Student: A tryptophan sits on a strand in the middle of this site, on a response regulator from the DPANN group. What faces it?

The target is: MDEKGKILVAIVGSHVDTVTEISNYLETHGFKTVWAYLGNEAVPLCQSTHPDLIIMDVVMSGMGGFEVAKILPNQKFLFMTAMDELENKASTFRNSIGLIKKPIDFEELESKIKKHFKIPMKSIA

The starting nanobody, numbered sequentially along its chain, is: DVQLQASGGGSVQAGGSLRLSCVASQNISDLLAMGWYRQVPGSQRERVALIHFDRIYYAGSVEGRFTISRDNAKNSIYLQMNNLKPEDSAVYYCRAQYGGSYWGQGTQVTVSS

The predicted pose of the binder on its target:
């Protein structure tokens, strides 16, 4: 969380366009973002930026998202993957807030993040 | 916070060249990422060129024509834009990643046929 009260979300995924889309969406919806494209970049990213949540691609070449979550047990994760069968494994992590299926539904993504941080979706609707 | 000052925009005929500059308020060797995005009215900002850690990424539409570089001594990155096309016309923004994501003010690039 930065000093202006905005929640900082890190996005780690191997598909540059997907990372850019998530970053753009979140920044227009009241969040700050940082990002990385390789799983092994997640550790230095967290150490230098202290994000409130990482949206983490599970399946990446090299270090995968579950391996990163084991290395960073105090960091909160929202996993993302195209593979439905990984939801049960994601739920075994105490530092996981869930899993979101690709292709990303941005309203679902925003809802999961705001529910975790107890932020209202709308004040009047 | 990181403050970013972009410059070097302007008007040029198709086939011409421009060089954009972005100066950062802190040592750019400490930034996790720094690069260029562009936006036309009614669209989202799109990535043009990015130095992320030690890797360089380009949009497919500019690859081979644009070159990003950095000069740590001047705390600056540059975008050399060659063989410019009318579809390159946009507001160009510098962006940096350090404890968050930060944007510079835009600089207009206009390419006429």
């Amino acid at each position: 969380m930065d000093e202006k009260g905005k929640i900082l979300v890190a996005i780690v995924g191997s598909h540059v366009d997907t990372v850019t889309e998530i970053s753009n969406y979140l920044e227009t919806h009241g969040f700050k973002t940082v990002w990385a494209y390789l799983g092994n970049e997640a550790v230095p990213l967290c150490q230098s930026t202290h994000p409130d949540l990482i949206i983490m691609d599970v399946v990446m070449s090299g270090m995968g998202g579950f391996e990163v979550a084991k290395i960073l047990p105090n960091q909160k994760f929202l996993f993302m993957t195209a593979m439905d069968e990984l939801e049960n494994k994601a739920s075994t992590f105490r530092n996981s807030i869930g899993l979101i299926k690709k292709p990303i539904d941005f309203e679902e993504l925003e809802s999961k993040i705001k529910k975790h941080f107890k932020i209202p979706m709308k004040s009047i609707a | 916070d990181v403050q970013l000052q972009a410059s070097g925009g302007g008007s040029v005929q198709a086939g011409g060249s421009l060089r954009l500059s972005c100066v950062a308020s802190q040592n750019i060797s400490d930034l996790l990422a720094m690069g260029w995005y562009r936006q036309v009215p009614g669209s989202q900002r799109e990535r043009v060129a990015l130095i992320h850690f030690d890797r360089i990424y380009y949009a497919g539409s500019v690859e081979g024509r644009f070159t990003i570089s950095r000069d740590n001594a001047k705390n600056s990155i540059y975008l050399q834009m060659n063989n410019l096309k009318p579809e390159d016309s946009a507001v160009y923004y510098c962006r940096a990643q350090y404890g968050g994501s930060y944007w510079g003010q835009g600089t207009q690039v206009t390419v006429s046929s």

Tutor: That is the target's Trp35, and the binder's Leu50, His52, Arg95 and Gln97 all lie against it. Every structure and binding effect here is a computed prediction, with nothing measured at the bench.

Student: What does glycine do in place of Tyr57, which rests on the target's Val16 and Tyr37?

Tutor: Predicted binding is improved, so this becomes the running best. Gly57 makes no lasting contact, but the binder's Arg55 gains a salt bridge to the target's Glu41. Removing the ring may let CDR2 settle differently.

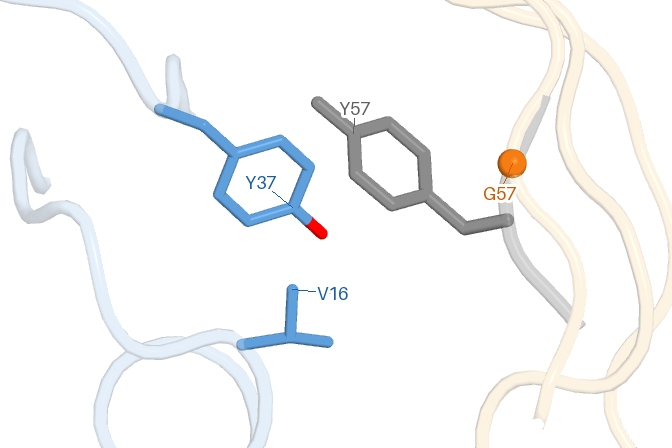
Glycine in place of Tyr57 near Val16 and Tyr37, with the old side chain gray, the new residue orange and the target blue. Only one of the repeated predictions is pictured each time, with dashes for its possible hydrogen bonds; the text counts only contacts that most of the models share.

Student: Arg95 hydrogen-bonds to the target's Ser23, pairs with Glu27 and leans on Trp35. Suppose it becomes threonine, with aspartate for Ala33 and glutamine for Gly99, both only grazing the target?

Tutor: That mutant is expected to be a much weaker binder, with no reliable pose. Threonine lacks arginine's reach and charge, though any of the swaps could be responsible.

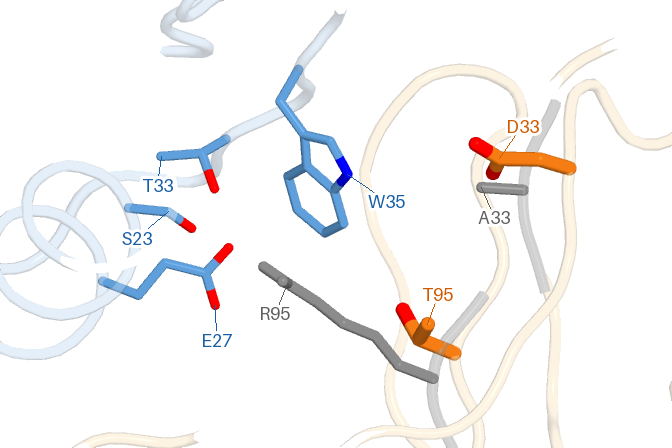
Thr95 and Asp33 with the target's Ser23, Glu27, Thr33 and Trp35.

Student: And lysine in place of Arg95, plus leucine for Ala33 and phenylalanine for Tyr102, which brushes the target's Lys32?

Tutor: Predicted binding is sharply reduced, and the placement is uncertain. Lysine keeps the charge but lacks the flat, hydrogen-bonding guanidinium group. That may matter, as may the added bulk at 33.

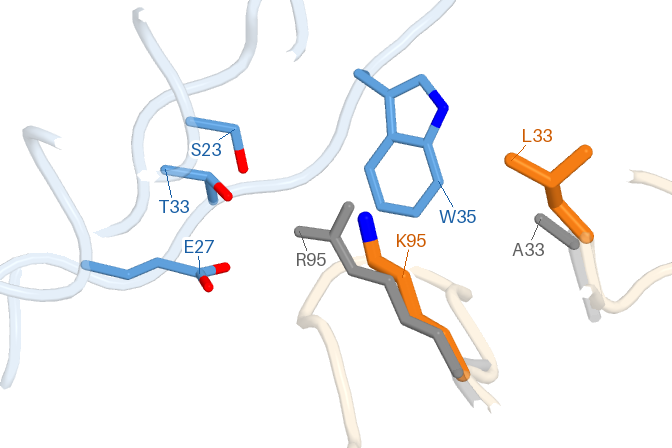
Lys95 and Leu33 overlaid on the earlier pose, near the target's Ser23, Glu27 and Trp35.

Student: Leu50 touches the target's Trp35, Gly100 skims the Lys32 to Val34 strand, and Ser101 bonds backbone to backbone with Thr33. What about phenylalanine, proline and aspartate, respectively?

Tutor: Together they are predicted to diminish binding greatly, leaving no dependable pose. Proline could distort the backbone pairing, and aspartate could repel the target's Glu27.

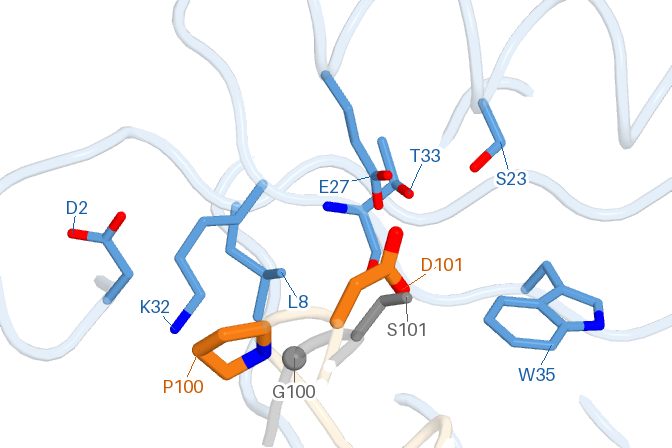
Asp101 and Pro100 overlaid on the earlier pose, near the target's Glu27, Lys32 and Thr33.

Student: What about just tyrosine in place of Gly100, beside the target's Leu8 and that strand?

Tutor: Predicted binding is greatly reduced. No trustworthy pose emerges, so contacts cannot tell us why.

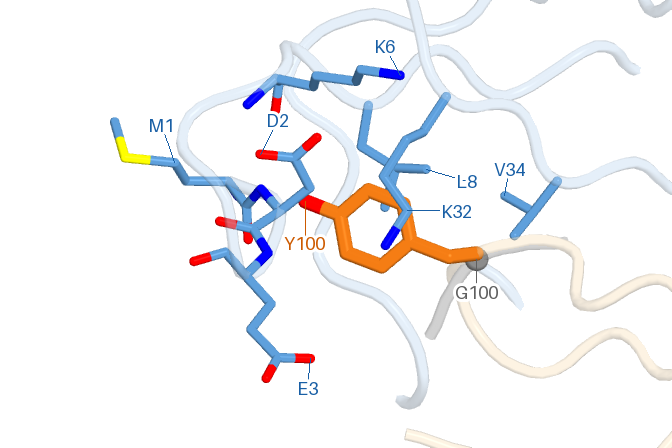
Tyr100 overlaid on the earlier pose, near the target's Leu8, Lys32 and Val34.

Student: And arginine in place of Gly99, which lightly touches the target's Leu8, Lys32, Val34 and Thr49?

Tutor: This is expected to be a stronger binder, and it becomes the running best. Arg99 only grazes the target's Val34, Ser48 and Thr49, so the contacts leave the gain unexplained.

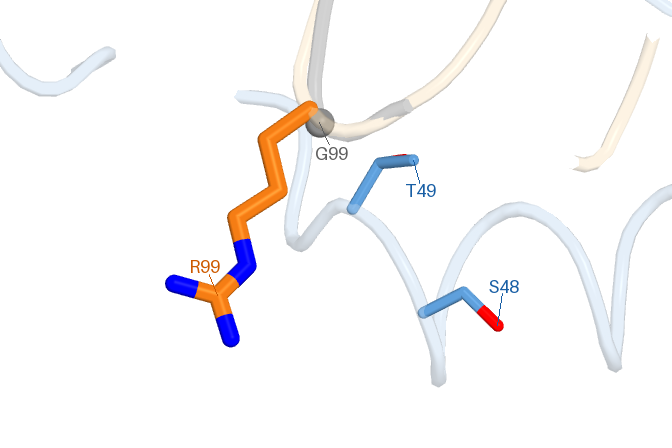
Arg99 beside the target's Ser48 and Thr49.

Student: Leu32 rests on the target's Ser48, Leu50 on Trp35, and Gly100 hardly touches anything. What if they become tyrosine, glutamine and tyrosine?

Tutor: The trio is predicted to boost binding and is carried forward. Tyr32 lies against the target's Leu45 and hydrogen-bonds to Ser48, Gln50 touches and bonds to Tyr37, and Tyr100 meets Lys32. The binder's Phe53 leaves the target's Pro44. Side chains offering both surface and hydrogen bonds may suit this partly polar face, but none earns individual credit. Tyr100 fared badly alone, so its neighbors apparently matter.

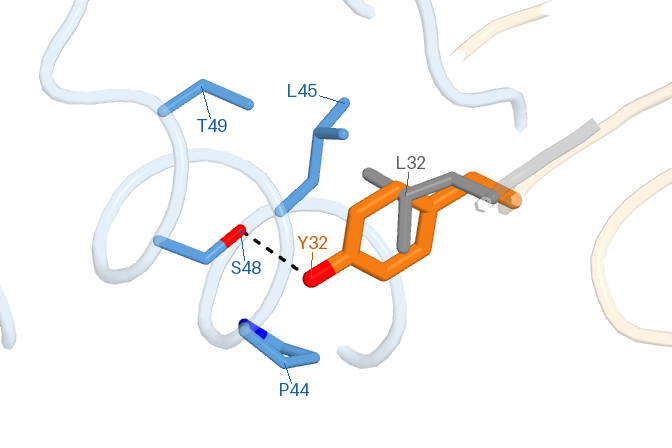
Tyr32 beside the target's Pro44, Leu45, Ser48 and Thr49.

Student: His52 bonds to the backbone of the target's Trp35 and covers Trp35, Ala36 and Tyr37. How does tyrosine fare there?

Tutor: Predicted binding is reduced. Tyr52 keeps the bond but trades the target's Tyr37 for Glu41, while Tyr100 picks up Leu8. The larger ring may fit awkwardly in this version of the loop.

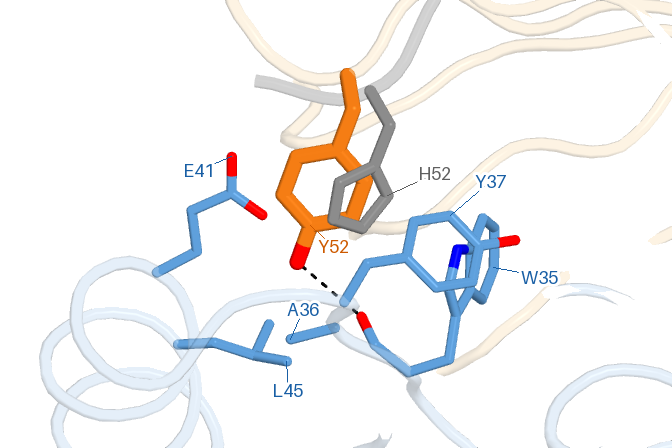
Tyrosine in place of His52, near the target's Trp35, Ala36, Tyr37 and Glu41.

Student: What about leucine in place of Phe53, which lies against the target's Glu41?

Tutor: Expect a much weaker binder, with no convincing pose. Perhaps leucine fills too little space in this loop as it stands.

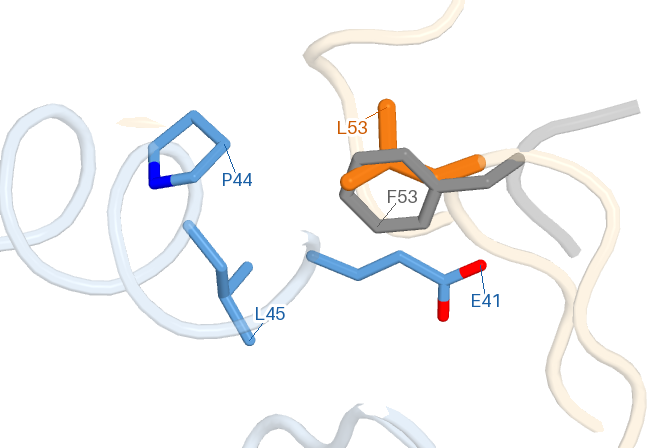
Leu53 near the target's Glu41, Pro44 and Leu45.

Student: Arg55 pairs with the target's Glu41, Arg95 with Glu27, and Tyr100 touches Lys32. Suppose they become threonine, tyrosine and isoleucine?

Tutor: These swaps are predicted to diminish binding severely. Tyr95 keeps only the target's Trp35, and Ile100 moves to Asp2 and Leu8. The binder's Tyr32 and Arg45 lose their bonds to the target's Ser48 and Asn24. New contacts elsewhere apparently cannot make up for these and the lost salt bridges.

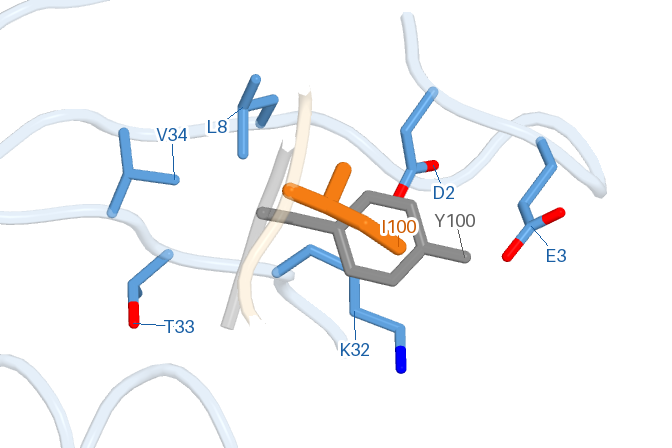
Ile100 near the target's Asp2, Leu8 and Lys32.

Student: Now take leucine for His52, bonded to the target's Trp35, tyrosine for the contact-free Gly57, and serine for Tyr100, on the target's Lys32.

Tutor: Predicted binding is heavily reduced. Tyr57 regains the target's Tyr37, but Leu52 cannot bond to the Trp35 backbone, Ser100 makes only faint contact, and Ser101 loses its pairing with the target's Thr33. A loosened hold on the strand is a plausible cause.

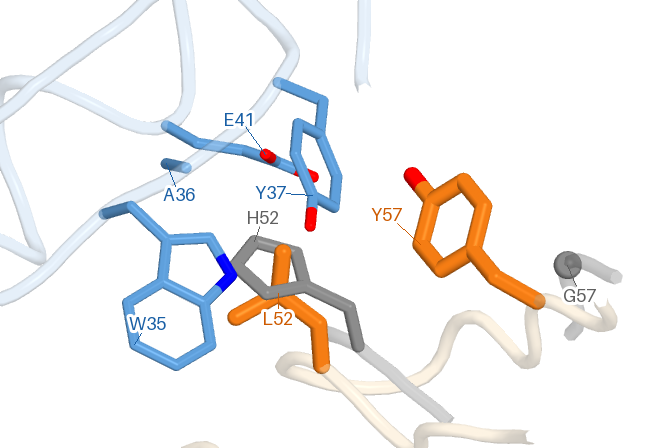
Leu52 and Tyr57 near the target's Trp35, Ala36 and Tyr37.

Student: Tyr100 lies along the target's Lys32. What does aspartate do in its place?

Tutor: The mutant is expected to be a far weaker binder and has no reliable pose. A nearby lysine does not guarantee a salt bridge, and the ring may be useful for covering its hydrocarbon stem.

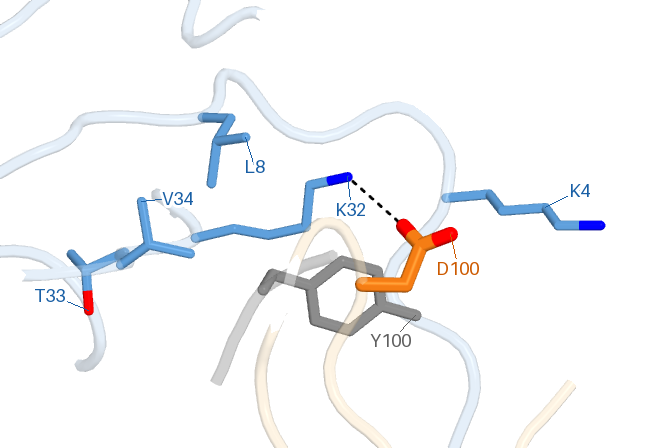
Asp100 near the target's Lys4, Leu8 and Lys32.

Student: What about glycine for Arg95, isoleucine for the loosely touching Arg99, and alanine for Ser101? Arg95 and Ser101 both engage the target's Glu27.

Tutor: Predicted binding is drastically reduced, with no settled placement. Neither replacement at 95 or 101 can satisfy that carboxylate, which probably contributes.

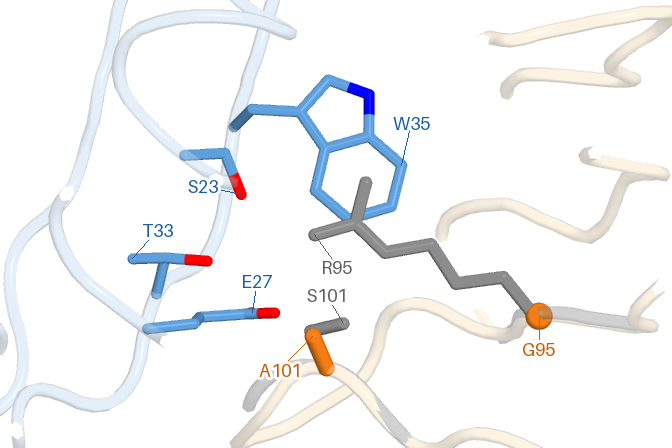
Ala101 and Gly95 overlaid on the earlier pose, near the target's Ser23, Glu27 and Thr33.

Student: Gln50 bonds to the target's Tyr37, His52 bonds to Trp35, and Gly57 is free. What if they become leucine, tyrosine and asparagine?

Tutor: This combination is predicted to diminish binding substantially. Leu50 touches the target's Trp35 and Tyr37 without a hydrogen bond, Tyr52 keeps its backbone bond, and Asn57 brushes Val16. Losing the glutamine amide may be costly.

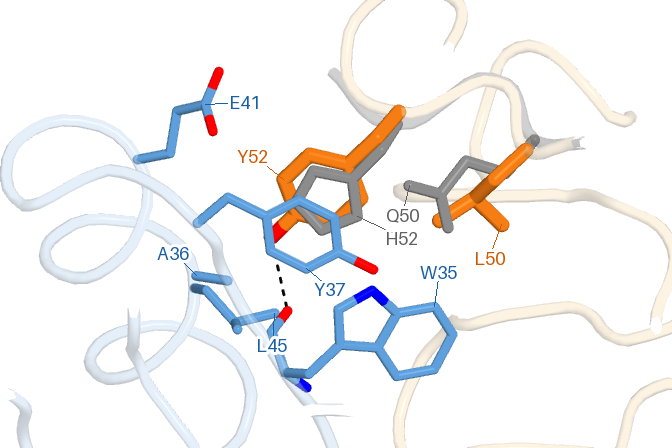
Tyr52 and Leu50 near the target's Trp35, Tyr37 and Glu41.

Student: And leucine for both Gln50 and Phe53, with serine for Tyr100? They currently meet the target's Tyr37, Glu41 and Lys32.

Tutor: That is expected to be a much weaker binder, without a credible pose. It removes an amide and aromatic surface together, so the causes cannot be separated.

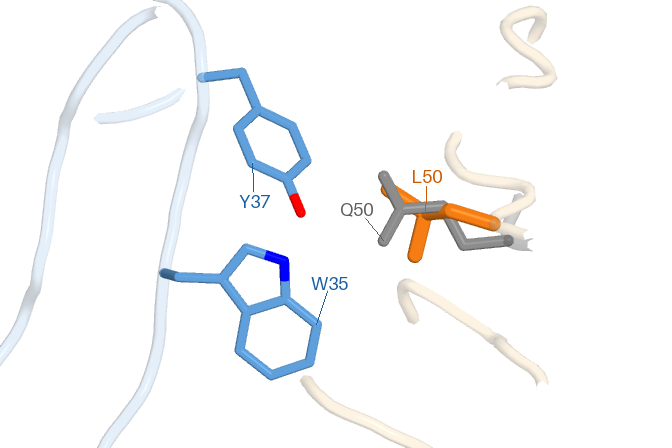
Leu50 overlaid on the earlier pose, beside the target's Trp35 and Tyr37.

Student: Suppose we put tyrosine in place of His52, on the target's Trp35 to Tyr37, leucine in place of Phe53, on Glu41, and asparagine in place of the free Gly57?

Tutor: Predicted binding is improved, giving a new running best. Tyr52 and Leu53 preserve their predecessors' contacts, and Asn57 skims the target's Val16 and Tyr37. The binder's Gln50 gains a bond to the target's Trp35, Arg47 a salt bridge to Asp17, and Ser101 a contact with Trp35. The swaps at 52 and 53 each hurt alone, so perhaps the smaller leucine makes room for tyrosine, though Asn57 may contribute too.

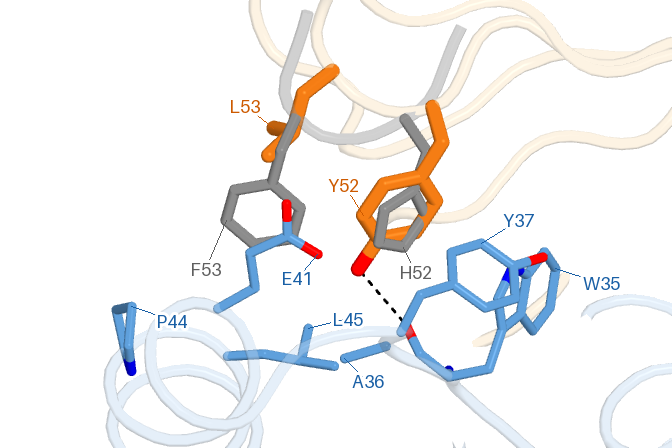
Tyr52 and Leu53 near the target's Trp35, Ala36, Tyr37 and Glu41.

Student: Tyr98 only brushes the target's Val34 and Thr49. What about threonine there?

Tutor: It is predicted to diminish binding markedly. Thr98 brushes the same residues, yet Tyr52 loses its bond to the target's Trp35, and Ser101 its bonds to Glu27 and Thr33. The ring may support the binder's own loop shape.

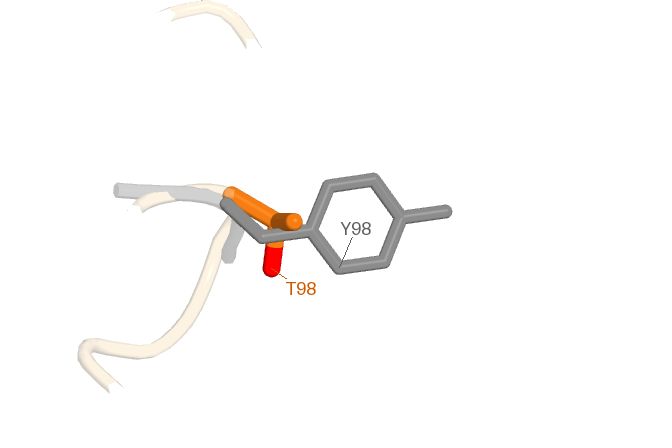
Threonine in place of Tyr98, with no target residue close enough to draw.

Student: And valine in place of Ser101, which bonds to the target's Glu27 and Thr33 and touches Trp35?

Tutor: Predicted binding is greatly reduced, and no reliable pose remains. Valine lacks the hydroxyl, and its branch may crowd the backbone pairing.

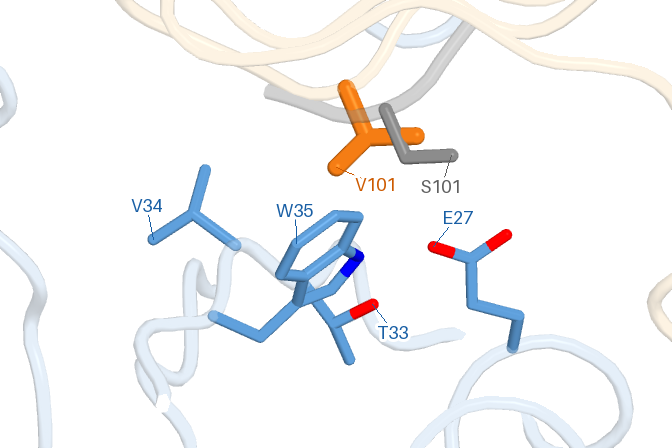
Val101 near the target's Glu27, Thr33, Val34 and Trp35.

Student: Which design comes out best overall?

Tutor: The one carrying Tyr32, Gln50, Tyr52, Leu53, Asn57, Arg99 and Tyr100. It is expected to be a much stronger binder than the start, and its interface is confidently modelled.

Its sequence is: DVQLQASGGGSVQAGGSLRLSCVASQNISDLYAMGWYRQVPGSQRERVAQIYLDRINYAGSVEGRFTISRDNAKNSIYLQMNNLKPEDSAVYYCRAQYRYSYWGQGTQVTVSS

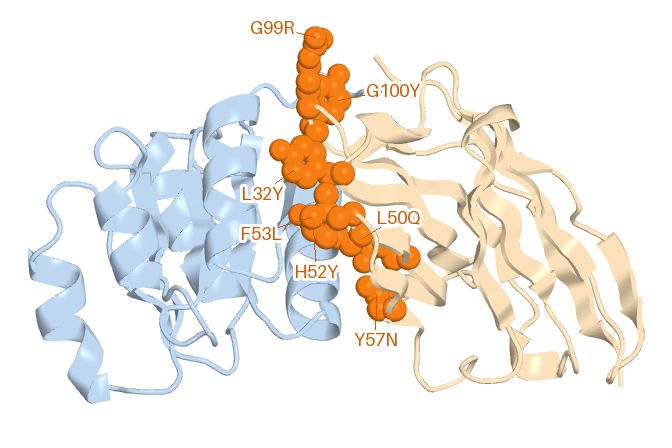
The final complex, with the target pale blue, the binder pale orange and the changed side chains as orange spheres.

Student: So what does this target want from a binder?

Tutor: The predictions favor surrounding its Trp35 strand with side chains that both cover it and hydrogen-bond to it: the binder's Gln50, Tyr52 and Gln97, with a small Ser101 pairing with the target's Thr33. They favor arginines at binder positions 47, 55 and 95, facing the target's Asp17, Glu41 and Glu27, and tyrosines at 32 and 100, against its Leu45 and Lys32.

They disfavor aspartate at 100, valine at 101 and threonine for the seemingly idle Tyr98. Every mutant lacking Arg95 also fares badly, although that swap never comes alone. Positions 52, 53 and 57 are best judged together, since swaps predicted to hurt separately can help in combination.